Scientist: The target is a bacterial BAG domain-containing protein, possibly just one domain of it: MSKEIEEIRSQIDGLVEKVADLAMQDLRDTISAGEEKSSFKEKQLVRVRRSLEKASHLLLGLDE

The starting binder is a nanobody: QVQLVESGGGSVQPGGSLRLSCVVSGYTISGATMGWFRQVPGKGLEWVSGIRGSRGSAYYADSVKGRFTISQDNAKNTVYLQMNSLKPEDTAMYYCAALIFYPGGDSYYVYWGKGTQVTVSS

Co-folded model of the target and the binder:
């Protein structure tokens, strides 16, 4: 596996982690506003996380 | 099943310190995003602190910055909140929360503990 591919995958893993932090921030904001959790925001955060994981997986395919 | 159990609450005088613990079972905390919230009776729930990601990046509400420190011990599956320089306004029920993305899932889930009481008074 090239160093460049490994570095990109590492950065993507860091972004996956940050998506979880965004979900926690959304939870705190929803609670502070006295609102119910938004299905749209939840689904979007899940979709973003899946897209990042897919990108990481595709890079593995380049390093066969 | 995921369970969170808080402990370490109690009564202290202003300026005192307490350390809260949140022991998690049913899930490994390195895969979760952990946070602390608090609630004064008759008021809404307020976010206090969180640990970002598996690397342990910590962040805090402005009202507790410089006084509170969140940390985690992955070997004990436990999250801590060190509370220093406590003020009467810190009096609240403190709750631990875990936010979890399950593989292949269409949602993330939030799990809560039952809380531990912190009272700061003369």

Where do they meet?

Colleague: On a mostly helical surface. The binder's CDR2 lies by target E17 and D21, its framework covers target M24, L27, R28 and I31, and its CDR3 reaches from target A20 and A23 across to E42, L45, V46 and R49. Numbering is sequential along each chain, not an antibody scheme. All structures and binding effects here are computed, not measured. A swap enters the working design only if it improves the prediction.

Scientist: Binder Y108, in CDR3, rests against target A23, E42 and L45, with a backbone hydrogen bond to E42. Does Y108N improve, impair or maintain binding?

Colleague: It likely impairs it greatly. No reliable pose emerges. Asparagine is probably too small and polar to cover the surface beneath the ring.

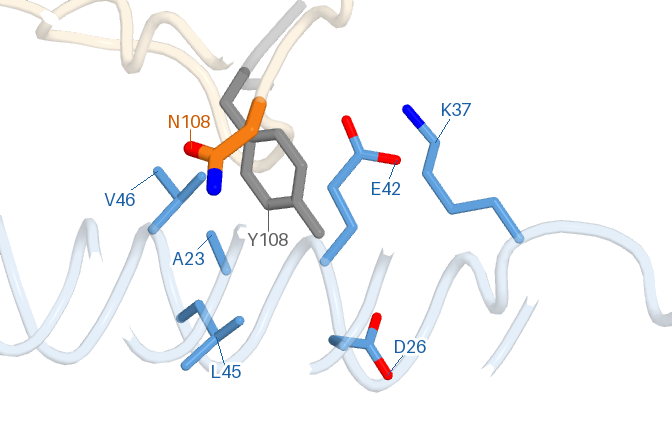
Y108N laid onto the earlier pose, with the old side chain gray, the new one orange, and target residues including A23, E42 and L45 blue. Dashes in these pictures mark polar contacts in a single prediction; only those that persist from model to model count as bonds in the text.

Scientist: Binder S54, in CDR2, only grazes target E17. What does S54W do?

Colleague: It leaves predicted binding about unchanged. Tryptophan meets target D13 and E17, while binder T33 loses target A20. The added contact may be too peripheral to matter.

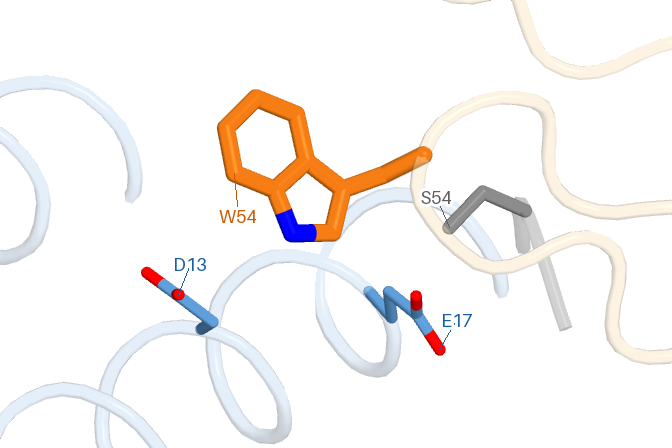
S54W beside target D13 and E17.

Scientist: Binder S107, in CDR3, hydrogen-bonds to target E42. Is binding stronger or weaker with S107D?

Colleague: Weaker, by prediction, and the binder's placement becomes uncertain. Aspartate puts a negative charge beside that glutamate, so repulsion is a plausible cause.

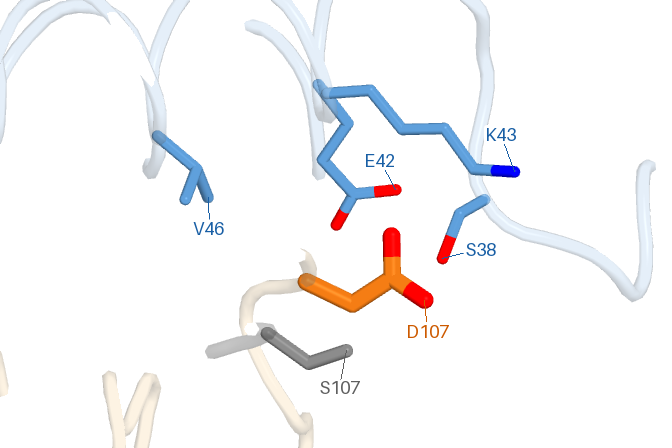
S107D with target S38, E42, K43 and V46.

Scientist: Binder F101, also in CDR3, sits among target A20, A23, V46 and R49. Would F101D be a gain or a loss?

Colleague: Neither, as modelled, so F101 stays. The pose shifts and aspartate forms salt bridges with target R49 and R50. Binder L99, D106 and S107 pick up target L27, K43 and S38 respectively, while binder T33 loses target A20 and binder F37 loses target M24 and L27. These changes seem to cancel.

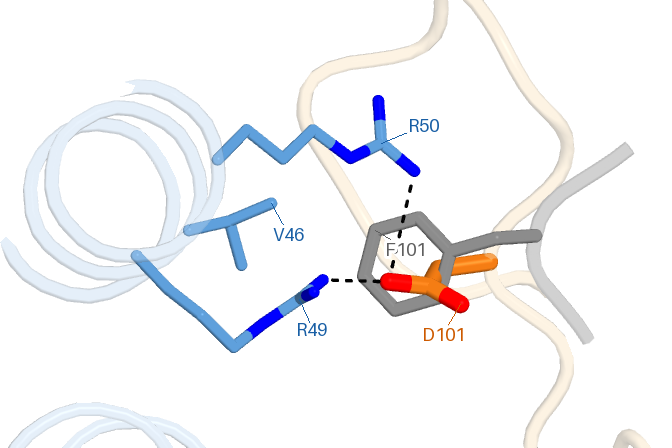
F101D near target V46, R49 and R50, with the old binder laid onto the new pose.

Scientist: Back to binder Y108, lying on target A23, E42 and L45. What's your estimate for Y108L?

Colleague: It likely impairs binding, and there is no dependable pose. Leucine is hydrophobic, but that apparently can't replace a broad, flat ring.

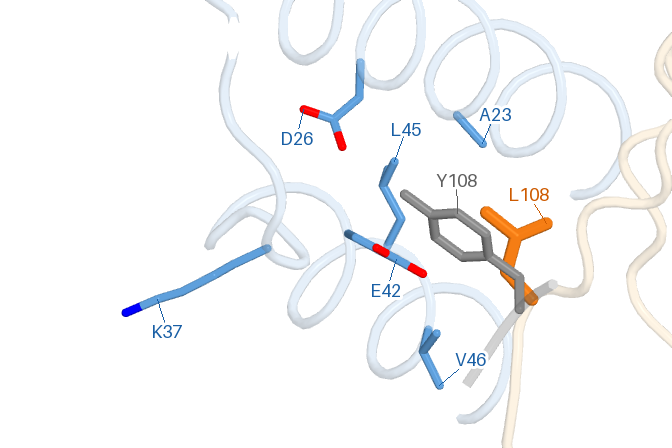
Y108L with target A23, E42 and L45.

Scientist: Binder R52, in CDR2, leans on target D21. How does R52T affect binding?

Colleague: It enhances predicted binding and joins the working design. Threonine touches target E17 and D21 and hydrogen-bonds to D21. Binder Y108 gains a hydrogen bond to target D26, though binder T33 loses target A20. A short hydroxyl side chain may fit here better than a long arginine, despite the acidic neighbors.

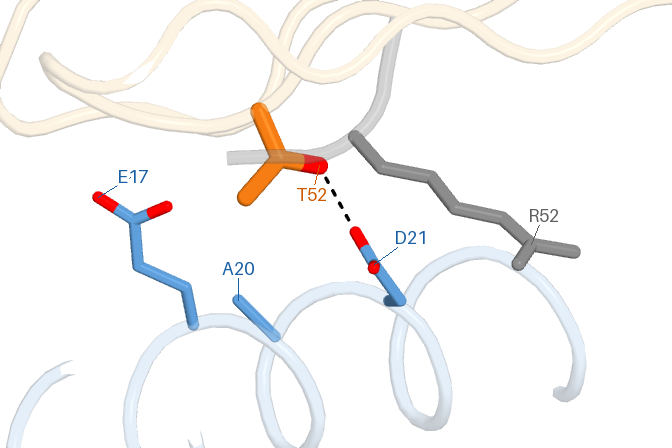
R52T beside target E17, A20 and D21.

Scientist: Binder Y108 now has that bond to target D26, alongside its packing and its backbone bond to target E42. Stronger or weaker with Y108P?

Colleague: Far weaker, the prediction says, with no settled pose. Proline removes the aromatic ring and the backbone NH, and may also bend the loop.

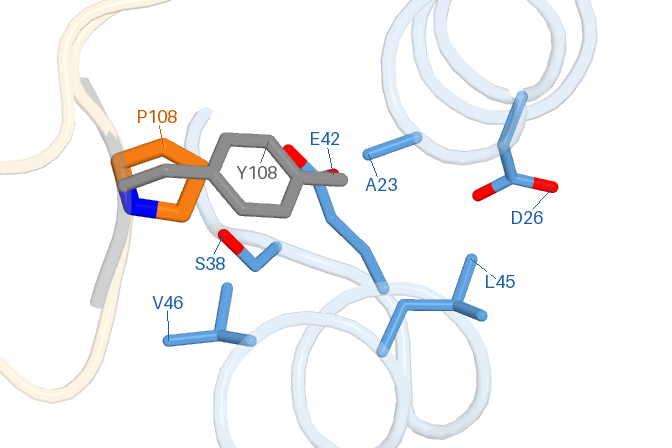
Y108P with target A23, D26, E42 and L45.

Scientist: Binder G53, in CDR2, hardly reaches target E17. Is G53K a gain or a loss?

Colleague: A predicted gain, making the working design R52T/G53K. Lysine lies along target E17 and A20, with a salt bridge to E17 and a backbone hydrogen bond to target D21. Binder S54 also gains a backbone bond to D21 and contacts target E17 and K18. Binder T52 gives up its E17 contact and D21 bond, and binder F37 loses target M24. Charge pairing and a better seated loop probably outweigh those losses.

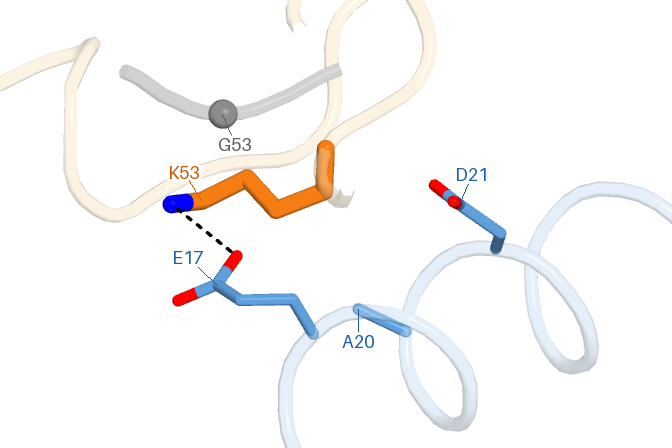
G53K near target E17, A20 and D21, with the old binder laid onto the new pose.

Scientist: In this design, binder Y108 still covers target A23, E42 and L45. Does Y108L improve, impair or maintain binding here?

Colleague: It likely impairs it severely. The binder can't be placed with confidence, which suggests the revised CDR2 doesn't make up for losing the ring.

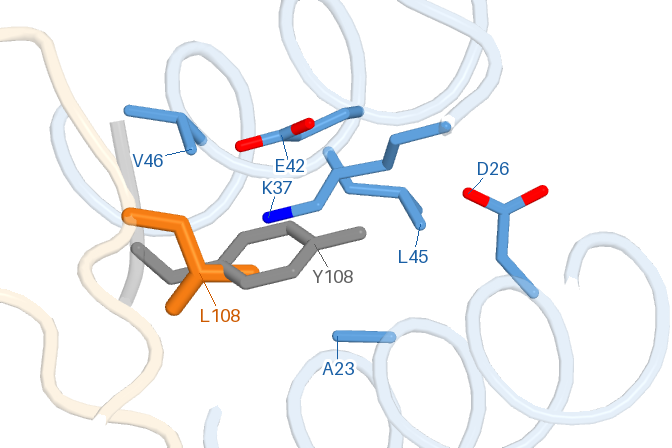
Y108L among target A23, D26, E42 and L45.

Scientist: Binder K53 touches target A20, pairs with E17 and bonds through its backbone to D21. What does K53R do?

Colleague: Computed binding is about unchanged, so lysine stays. Arginine keeps the E17 contact and backbone bond but lacks the salt bridge and A20 contact. Binder F37 and T52 gain contacts with target M24 and D21 respectively, perhaps compensating.

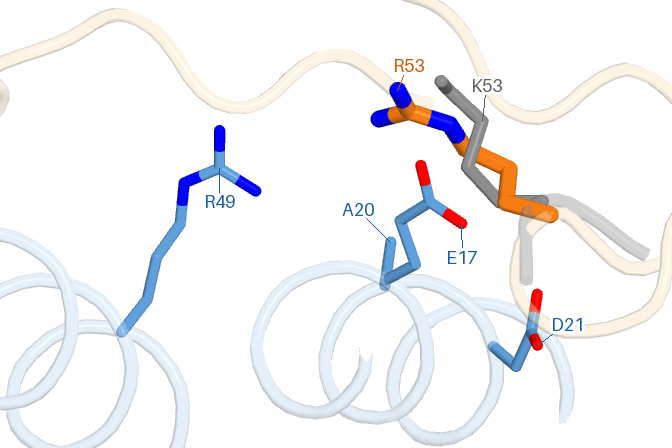
K53R with target E17, A20, D21 and R49.

Scientist: Binder S107 still hydrogen-bonds to target E42. Which word fits S107I, stronger or weaker?

Colleague: Neither; predicted binding is about equal, and serine stays. Isoleucine rests against E42 without the hydrogen bond. That bond looks dispensable, which supports charge as aspartate's problem earlier.

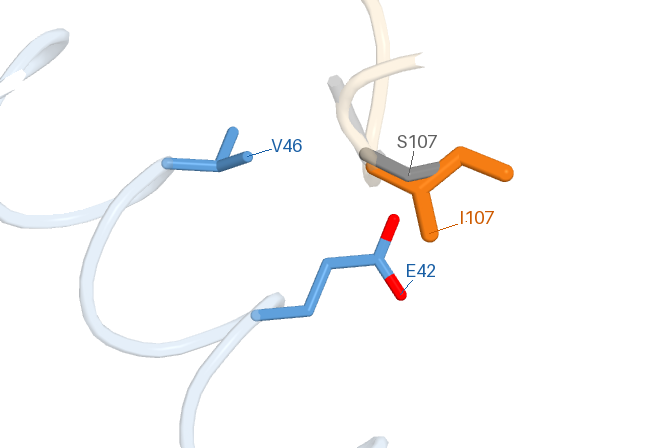
S107I beside target E42 and V46.

Scientist: Binder F101 contacts target A20, A23, V46 and R49. Would F101V be a gain or a loss?

Colleague: A large predicted loss, without a trustworthy pose. Valine is nonpolar but probably too short to span those residues.

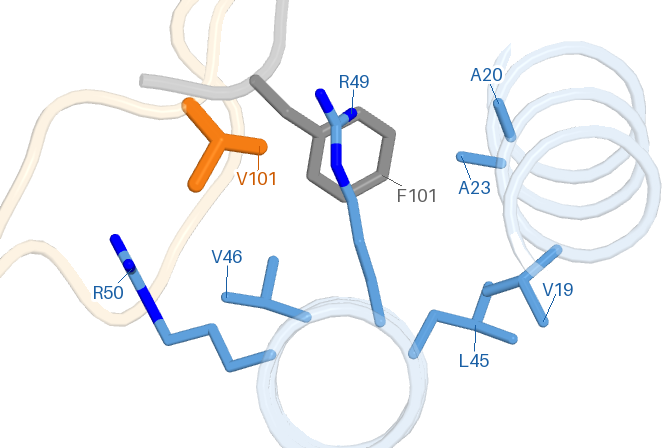
F101V with target A20, A23, V46 and R49.

Scientist: Binder L99, in CDR3, nestles against target A23 and M24. How do you expect L99F to fare?

Colleague: It likely impairs binding sharply. No clear pose is available to inspect, but a larger, rigid ring may not fit so close to the helix.

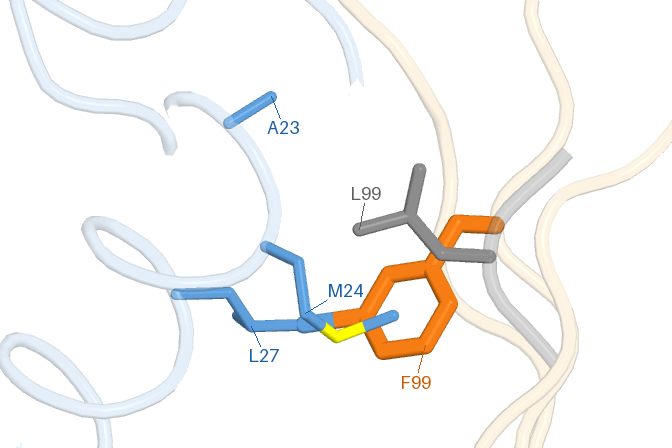
L99F beside target A23, M24 and L27.

Scientist: With binder F101 on target A20, A23, V46 and R49, what does F101D do in the R52T/G53K design?

Colleague: It greatly impairs predicted binding and leaves the pose unresolved. When this swap was tolerated, the binder shifted and formed salt bridges. Perhaps the altered CDR2 disfavors that shift, leaving nothing to offset the lost ring.

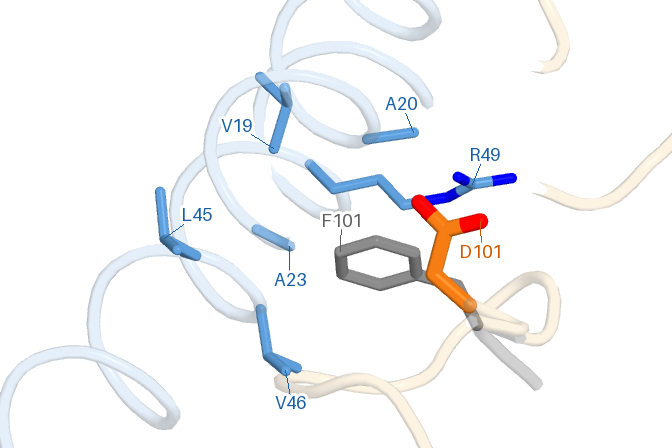
F101D laid onto the earlier pose, near target A20, A23, V46 and R49.

Scientist: Take binder Y108, against target A23, E42 and L45. Stronger or weaker with Y108K?

Colleague: Much weaker, as computed, with no convincing placement. Lysine could in principle pair with target E42 or D26, but a flexible, charged chain probably can't reproduce the ring's packing.

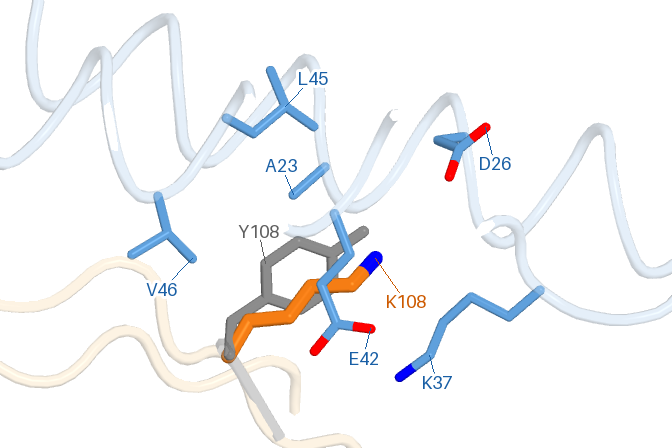
Y108K laid onto the earlier pose, near target A23, D26, E42 and L45.

Scientist: And L99P, where the binder's leucine meets target A23 and M24: gain or loss?

Colleague: A heavy predicted loss, and the binding geometry is uncertain. Proline has less reach and may distort the base of CDR3. Together with L99F, it suggests this spot needs leucine's size and shape.

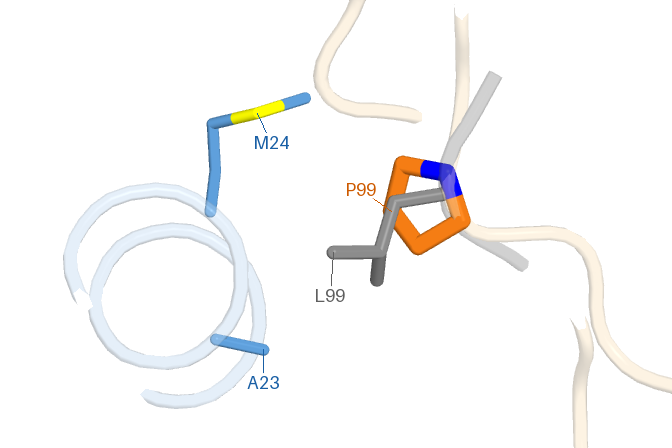
L99P laid onto the earlier pose, beside target A23 and M24.

Scientist: F101Q replaces the binder's ring amid target A20, A23, V46 and R49. Does it improve, impair or maintain binding?

Colleague: It likely impairs it greatly, giving no credible pose. Glutamine is longer than valine, but its polar amide seems a poor match for this largely nonpolar patch.

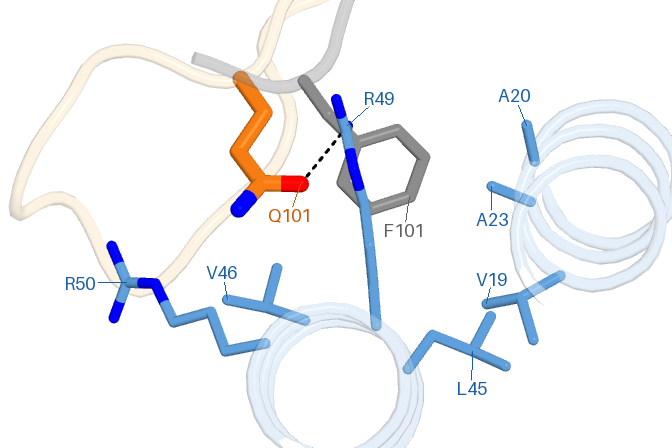
F101Q with target A20, A23, V46 and R49.

Scientist: Binder S54 now touches target E17 and K18, and hydrogen-bonds to target D21 through both backbone and side chain. What does S54W do in this round?

Colleague: It enhances predicted binding and is kept. Tryptophan spreads over target G14, E17 and K18, retaining the backbone bond to D21 while giving up serine's side-chain bond. Binder F37 gains target M24 and binder T52 gains target D21, though binder K53 loses its salt bridge. Glycine leaves room on a helix for a large ring, and the earlier CDR2 swaps may have positioned the loop to use it.

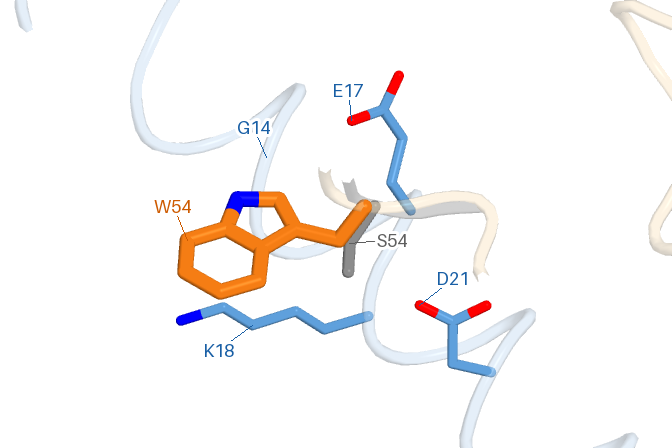
S54W with target G14, E17, K18 and D21.

Scientist: Which design comes out best overall?

Colleague: R52T/G53K/S54W. It is predicted to bind far better than the start, with moderate confidence in the modelled interface. Its sequence is: QVQLVESGGGSVQPGGSLRLSCVVSGYTISGATMGWFRQVPGKGLEWVSGITKWRGSAYYADSVKGRFTISQDNAKNTVYLQMNSLKPEDTAMYYCAALIFYPGGDSYYVYWGKGTQVTVSS

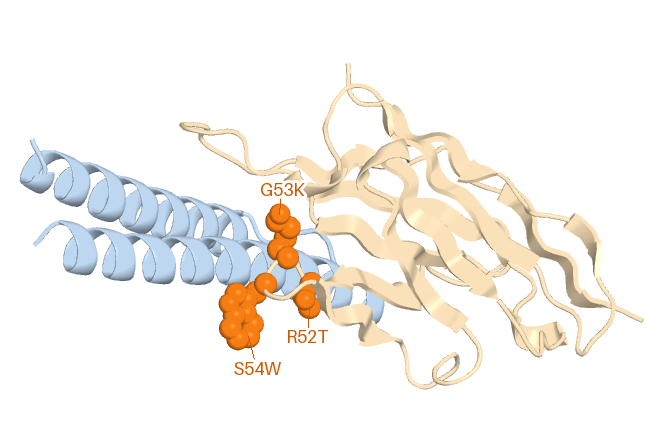
The whole final complex, with the target pale blue, the binder pale orange and the R52T/G53K/S54W side chains as orange spheres.

Scientist: So what does this target want from a binder?

Colleague: The predictions favor closely fitted CDR3 packing around target A23. That means leucine at binder 99 against target M24, phenylalanine at 101 reaching target V46 and R49, and tyrosine at 108 along target E42 and L45. Binder F37, L45, W47, V110 and W112 cover the target's M24, L27, R28 and I31, though no round tests them.

Near target E17 and D21, they favor a small threonine at binder 52, a long, positive lysine or arginine at 53, and tryptophan at 54, with the backbones of 53 and 54 hydrogen-bonded to D21. The salt bridge to E17 appears optional.

They disfavor proline or phenylalanine at binder 99, losing the ring at 101 or 108, and a negative charge at 107, where serine and isoleucine both serve. They also favor retesting swaps as the design changes: F101D and S54W both look neutral at first, but after R52T/G53K the former is a large predicted loss and the latter a predicted gain.